Researcher: The target is an Asp23/Gls24 family envelope stress response protein from Actinomycetota.

Target sequence: MVSLKGRKIERGGIIVVTKKKATFIEEKGVRVEIAESVIAATAIENISDIPGIAGFRDGKIDKVVGRLARGKPTKSVIVTPKEKELVDVDLYLVVQPRVSIPKISNSVKKLIKENIQTLTKVNVDNTIIHVSGIDISKS

Starting nanobody, numbered sequentially along the chain: QVQLVESGGGLVQPGGRLRLSCAASGFVSRFPVAQWYRQSPGTERELVAAIILKISSTDYGDSVKGRFTISRDNAKTTVYLEMNSLKPEDTATYYCSARRRRRDYWGRGTQVTVSS

The predicted pose of the binder on its target:
């Protein structure tokens, strides 16, 4: 009949342990936790190859990728855990002149969802594409 | 090592059609973006069409919208350019390009000539 419960201090108040949400997947009884920087790096794979993308708000693409590879957050890609296996993604882009912002944003949203879901099995709830600027320089 | 081989070019009359193929080989057959460019003598290379392979999203140069279609073989690394309602100004060497990490890899090109 014995089951072990977590201990609570009941007299004078309730201690509520609030755990920061974590992104994880479970398969065959194995829990795999996935760091937000890994999901962010996964999300932006190949986005710089889409015609009309000039970069990210934080600057050059290689800099953003390098920060994520070191496990550091960036202002350009924000992954917000929601529930088990579910995240929101905010992406801050700089685009080239004369691009269709609606079309490029739709392609980016589709690619982010495909990248995250295919490679990590984490689901994407909302994706917001923030067009932070236009790069008028020629490369 | 990357190798891209275009085929399907030739001589065609105005109003005609052609289908170009681009076959990729080697370890780079899974490039995320494939493109078609064209170039006439004395001009710069011009983007004709692009496809984001993972999501099949396409884009076209203004001069070819509605006449050209880029597509791919789902099971293979072949990318196509279907060209309809061809005009003399479509005469050019057509190049296939694969793009990854902002680097472009190019084929040798195939000639398309639209003439009476």
């Amino acid at each position: 009949m014995v089951s072990l419960k977590g201990r609570k201090i009941e007299r004078g108040g309730i201690i509520v342990v609030t755990k920061k949400k974590a992104t994880f997947i479970e398969e065959k009884g194995v829990r795999v936790e996935i760091a937000e920087s890994v999901i962010a790096a996964t999300a932006i794979e190949n986005i710089s190859d889409i015609p009309g993308i000039a970069g990210f708000r934080d600057g050059k693409i290689d800099k953003v990728v390098g920060r994520l590879a070191r496990g550091k957050p960036t202002k350009s890609v924000i992954v917000t855990p929601k529930e088990k296996e579910l995240v929101d993604v905010d992406l801050y882009l700089v685009v080239q002149p004369r691009v269709s912002i609606p079309k490029i944003s739709n392609s980016v949203k589709k690619l982010i969802k495909e990248n995250i879901q295919t490679l990590t099995k984490v689901n994407v709830d909302n994706t917001i594409i923030h067009v932070s600027g236009i790069d008028i320089s020629k490369s | 090592q990357v190798q891209l081989v275009e085929s399907g070019g030739g001589l065609v009359q105005p109003g005609g059609r052609l289908r170009l193929s681009c076959a990729a080989s080697g370890f780079v057959s899974r490039f995320p973006v494939a493109q078609w460019y064209r170039q006439s003598p004395g001009t710069e290379r011009e983007l004709v069409a692009a496809i984001i392979l993972k999501i099949s999203s396409t884009d076209y140069g203004d001069s070819v919208k509605g006449r050209f279609t880029i597509s791919r073989d789902n099971a293979k690394t072949t990318v196509y350019l279907e060209m309809n309602s061809l005009k003399p100004e479509d005469t050019a060497t057509y190049y296939c390009s694969a793009r990854r990490r902002r680097r472009d890899y190019w084929g040798r090109g195939t000639q398309v000539t639209v003439s009476s």

Modeller: All structures and binding changes here are computed predictions, not measurements.

Researcher: Does S to G at position 57 make the binder stick better?

Modeller: No, predicted binding is much worse. S57, in the binder's CDR2 loop, hydrogen bonds to S107 on a target helix, and the mutant has no reliable placement on the target. Glycine removes the hydroxyl and adds flexibility, and either could be costly.

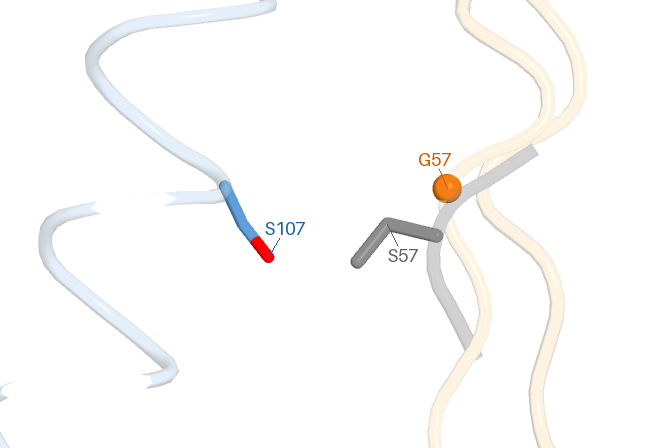
S to G at position 57 near target S107, with the old side chain in gray, the new in orange and target residues in blue. Each close-up shows one of several predicted models, with close polar atoms joined by dashes; the text goes by what most predictions agree on, which may be fewer bonds.

Researcher: Should K to V at position 54 keep, gain or lose binding?

Modeller: It is likely to lose a great deal. K54, in CDR2, lies against target L111 and E114 and hydrogen bonds to N115. The mutant's bound arrangement is uncertain, but valine presumably misses lysine's reach and polar tip.

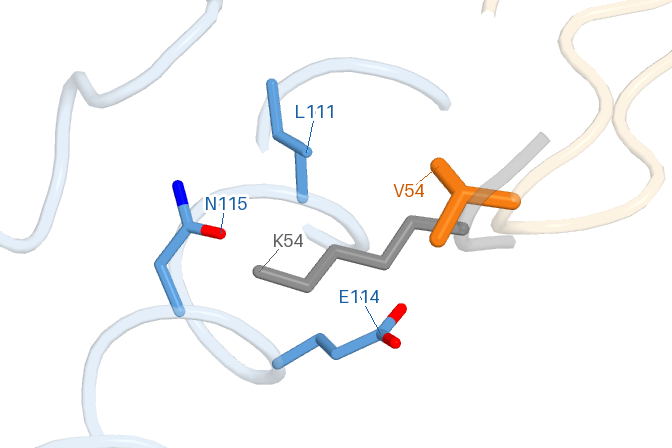
K to V at position 54, with target L111, E114 and N115.

Researcher: Does the mutant with I to L at position 52 bind more poorly than the baseline?

Modeller: Yes, far more poorly in the prediction. I52, in CDR2, rests against I50 in a target loop, and no dependable complex emerges with leucine. These side chains are equal in size and both nonpolar, so branching may be what matters.

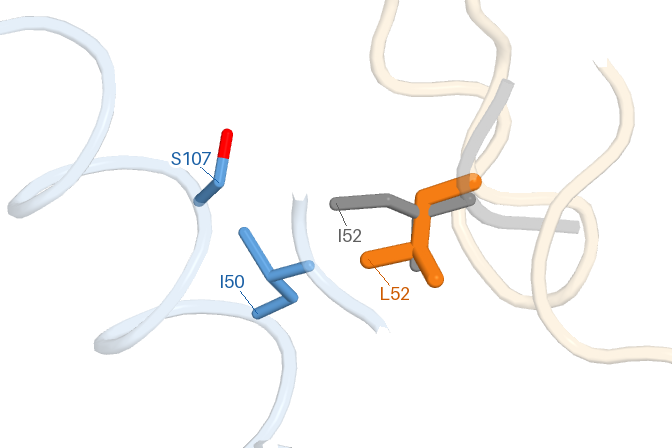
I to L at position 52, with target I50 and S107.

Researcher: Is binding lost with V to T at position 33?

Modeller: Yes, predicted binding declines. V33, in CDR1, touches target D49, while the mutant's position is unresolved. Threonine keeps the shape but trades a methyl for a hydroxyl, suggesting a preference for a nonpolar group.

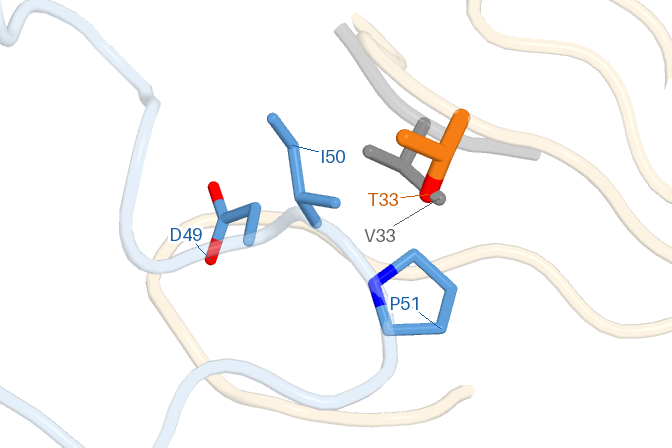
V to T at position 33, with target D49, I50 and P51.

Researcher: How would Q to F at position 35 change engagement with the target?

Modeller: It strengthens predicted engagement. The binder's Q35, in CDR1, only grazes P51 in the target loop, whereas F35 settles against it. Aromatic rings pair well with proline, which probably explains the gain. This mutant becomes the baseline.

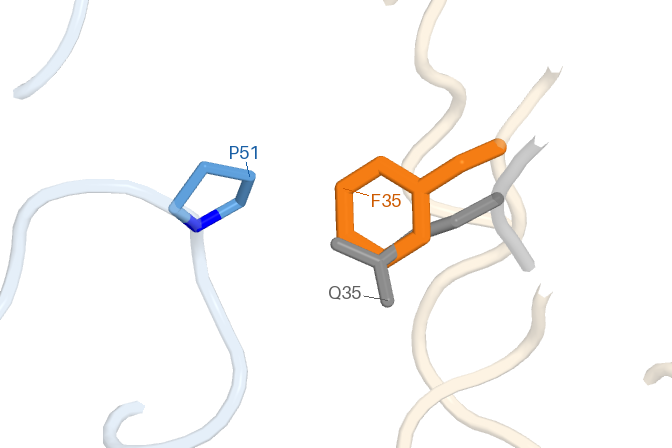
Q to F at position 35, with target P51.

Researcher: Does R to L at position 99 improve binding?

Modeller: No, modelled binding falls sharply. R99, in CDR3, lies against target D49, and the mutant yields no trustworthy complex. Leucine is shorter and uncharged, plausibly a poor partner for an acidic residue.

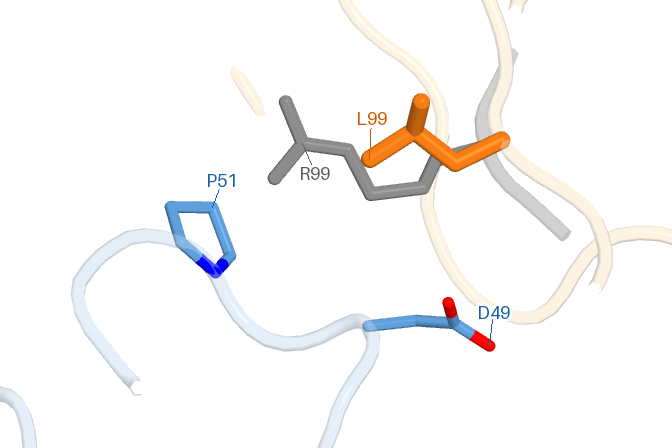
R to L at position 99, laid onto the baseline's pose, with target D49 and P51.

Researcher: What is expected from I to K at position 52?

Modeller: A large loss of binding is likely. In place of the binder's I52 against target I50, there is no convincing bound arrangement. Lysine probably brings too much length and charge to a nonpolar contact.

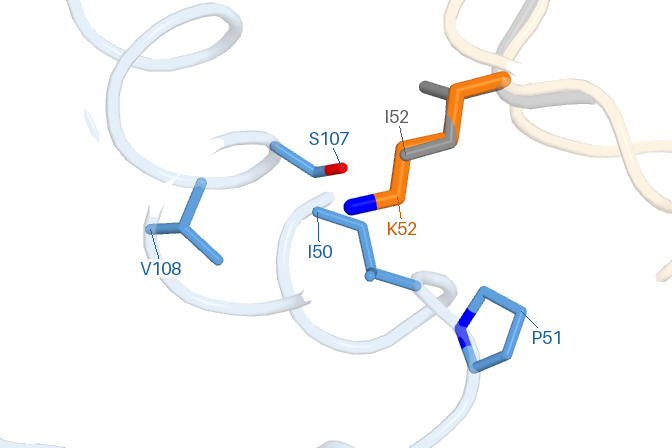
I to K at position 52, laid onto the baseline's pose, with target I50, P51, S107 and V108.

Researcher: Is the mutant with S to D at position 57 a weaker binder than the baseline?

Modeller: No, it is predicted to bind more strongly. The binder's D57 keeps serine's hydrogen bond to target S107, and also leans against K110 and forms a salt bridge with it. Together with the glycine result, this suggests the site rewards hydrogen bonding, ideally with a negative charge. D57 joins F35 in the baseline.

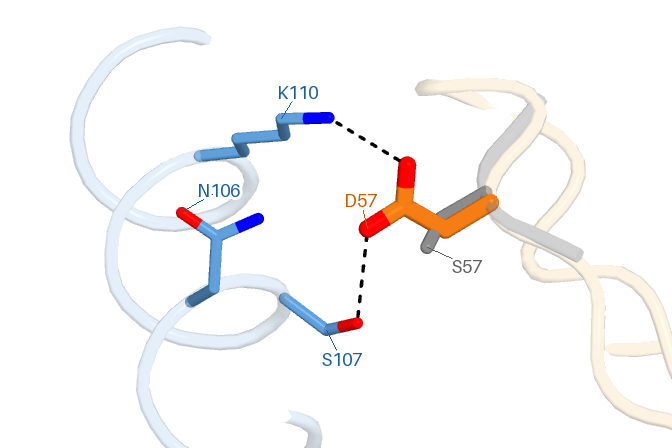
S to D at position 57, with target N106, S107 and K110.

Researcher: Is binding lost with R to H at position 102?

Modeller: Yes, it drops in the prediction. Like R102, histidine at this CDR3 position touches and hydrogen bonds to target S48, and its backbone bonds to D49. The salt bridge to target D62 disappears, though, probably because histidine is shorter and mostly neutral.

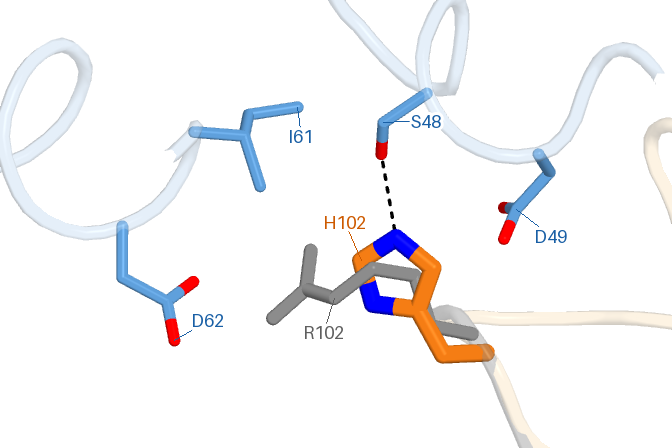
R to H at position 102, with target S48, D49, I61 and D62.

Researcher: What does I to T at position 52 do to engagement?

Modeller: It greatly weakens predicted engagement. The binder's I52 meets target I50, but the threonine mutant cannot be placed with confidence. Threonine branches next to the backbone as isoleucine does, so that feature alone seems insufficient. Its polarity or smaller size could be responsible.

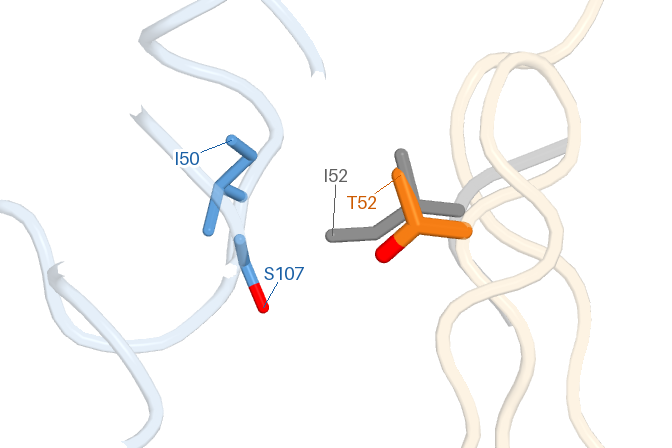
I to T at position 52, with target I50 and S107.

Researcher: Does P to T at position 32 help the binder stick?

Modeller: Yes, predicted binding improves greatly. In CDR1, T32 keeps proline's contacts with target N46 and D49 and adds a hydrogen bond to D49, which proline cannot donate. That likely drives the gain, even though the binder's R102 loses its hydrogen bond to target S48. The baseline now carries T32, F35 and D57.

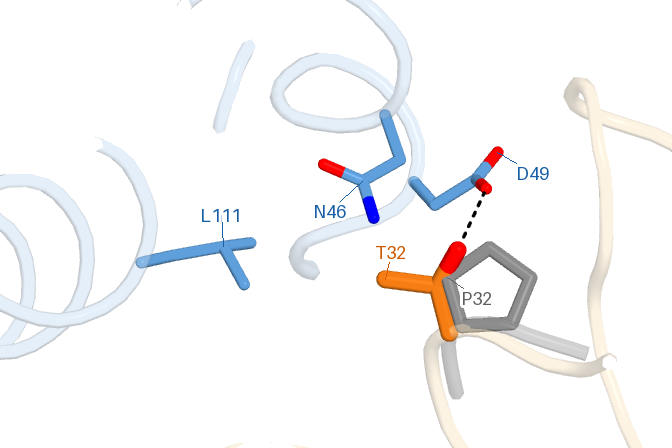
P to T at position 32, with target N46, D49 and L111.

Researcher: Should R to N at position 101 keep, gain or lose binding?

Modeller: It is likely to keep it. This CDR3 residue hydrogen bonds to target D49 through its backbone, both before and after, so the side chain appears to matter little. The baseline retains R101.

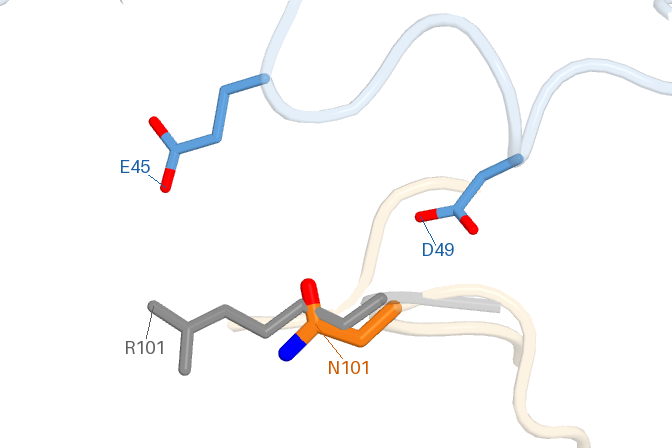
R to N at position 101, with target E45 and D49.

Researcher: Does I to V at position 52 give poorer binding than the baseline?

Modeller: No, predicted binding is comparable. The binder's V52 gives up the contact with target I50 and just brushes L111, so the contacts don't explain this tolerance. Valine and isoleucine are both nonpolar and branched next to the backbone, a combination that leucine, lysine and threonine lack. That may be the requirement, although valine is compared on a stronger baseline. I52 stays.

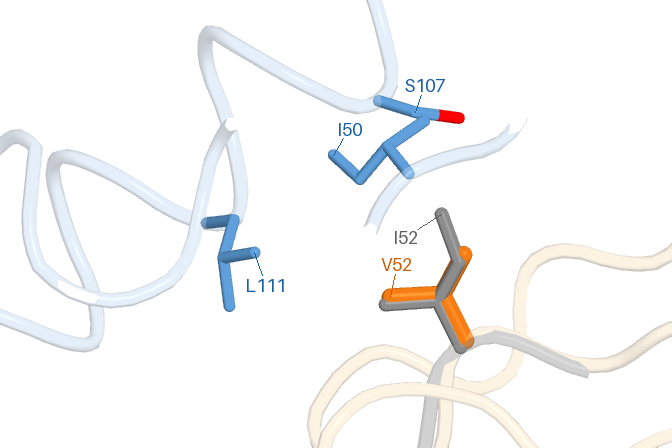
I to V at position 52, with target I50, S107 and L111.

Researcher: Is binding lost with R to K at position 101?

Modeller: No, it is predicted to be preserved. The binder's K101 makes the same backbone hydrogen bond to target D49 as arginine and asparagine, again pointing to the main chain. The baseline is unchanged.

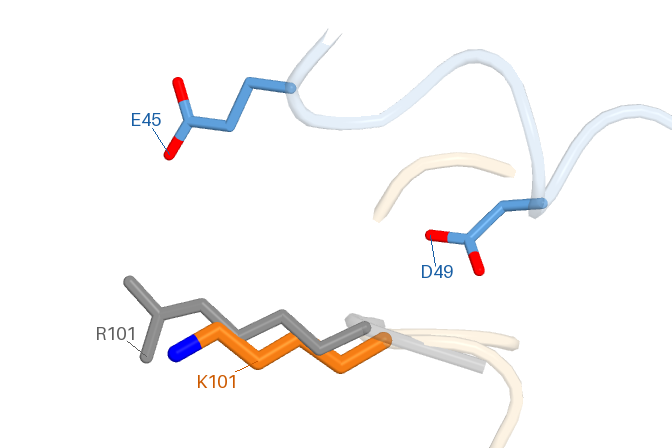
R to K at position 101, with target E45 and D49.

Researcher: How would R to Y at position 99 affect engagement?

Modeller: Predicted engagement is far weaker. In this baseline, the binder's R99 both touches target D49 and hydrogen bonds to its backbone. Tyrosine keeps the touch but loses the bond. The binder's V33 also parts from D49, while R102 loses its contact with S48 and its backbone bond to D49. With the leucine result, this suggests that arginine's long, charged, hydrogen-donating side chain helps hold the whole patch together.

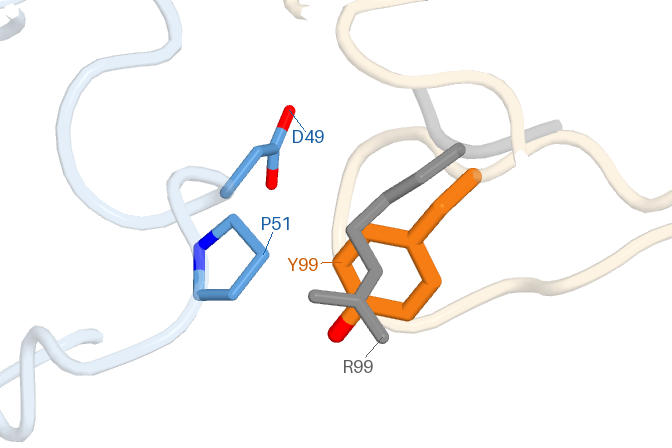
R to Y at position 99, with target D49 and P51.

Researcher: Which design comes out best overall?

Modeller: The one combining P to T at position 32, Q to F at position 35 and S to D at position 57. Its interface is confidently modelled, and its predicted binding is far better than at the start.

Final sequence: QVQLVESGGGLVQPGGRLRLSCAASGFVSRFTVAFWYRQSPGTERELVAAIILKISDTDYGDSVKGRFTISRDNAKTTVYLEMNSLKPEDTATYYCSARRRRRDYWGRGTQVTVSS

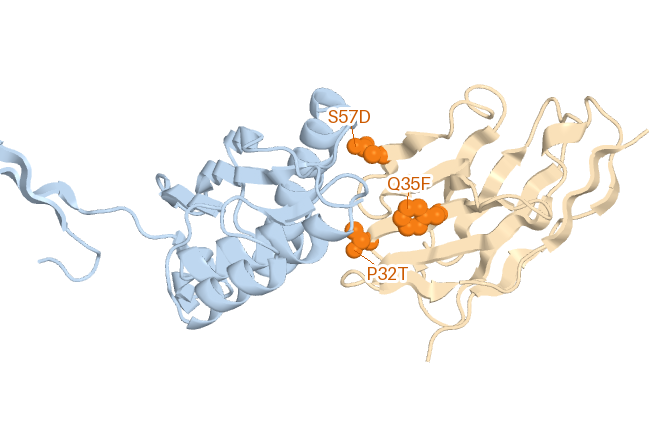
The final complex, with the target in pale blue, the binder in pale orange and the side chains that differ from the start as orange spheres.

Researcher: What does this target want from a binder?

Modeller: The predictions favor covering two patches. Around target D49 and P51, they favor a small hydrogen bond donor at binder position 32, nonpolar valine at 33, an aromatic ring at 35, and arginines at 99 and 102, the latter reaching target D62. Position 101 contributes its backbone and accepts arginine, lysine or asparagine.

Along the target helix from K103 to N115, they favor lysine at binder position 54 and aspartate at 57, pairing with target S107 and K110. The binder's I55 also rests on this helix, while the T58 backbone and D59 engage target K103, though these positions are untested. Binder position 52, beside target I50, suits isoleucine or valine.

The predictions argue against glycine at 57, valine at 54, threonine at 33, histidine at 102, leucine or tyrosine at 99, and leucine, lysine or threonine at 52.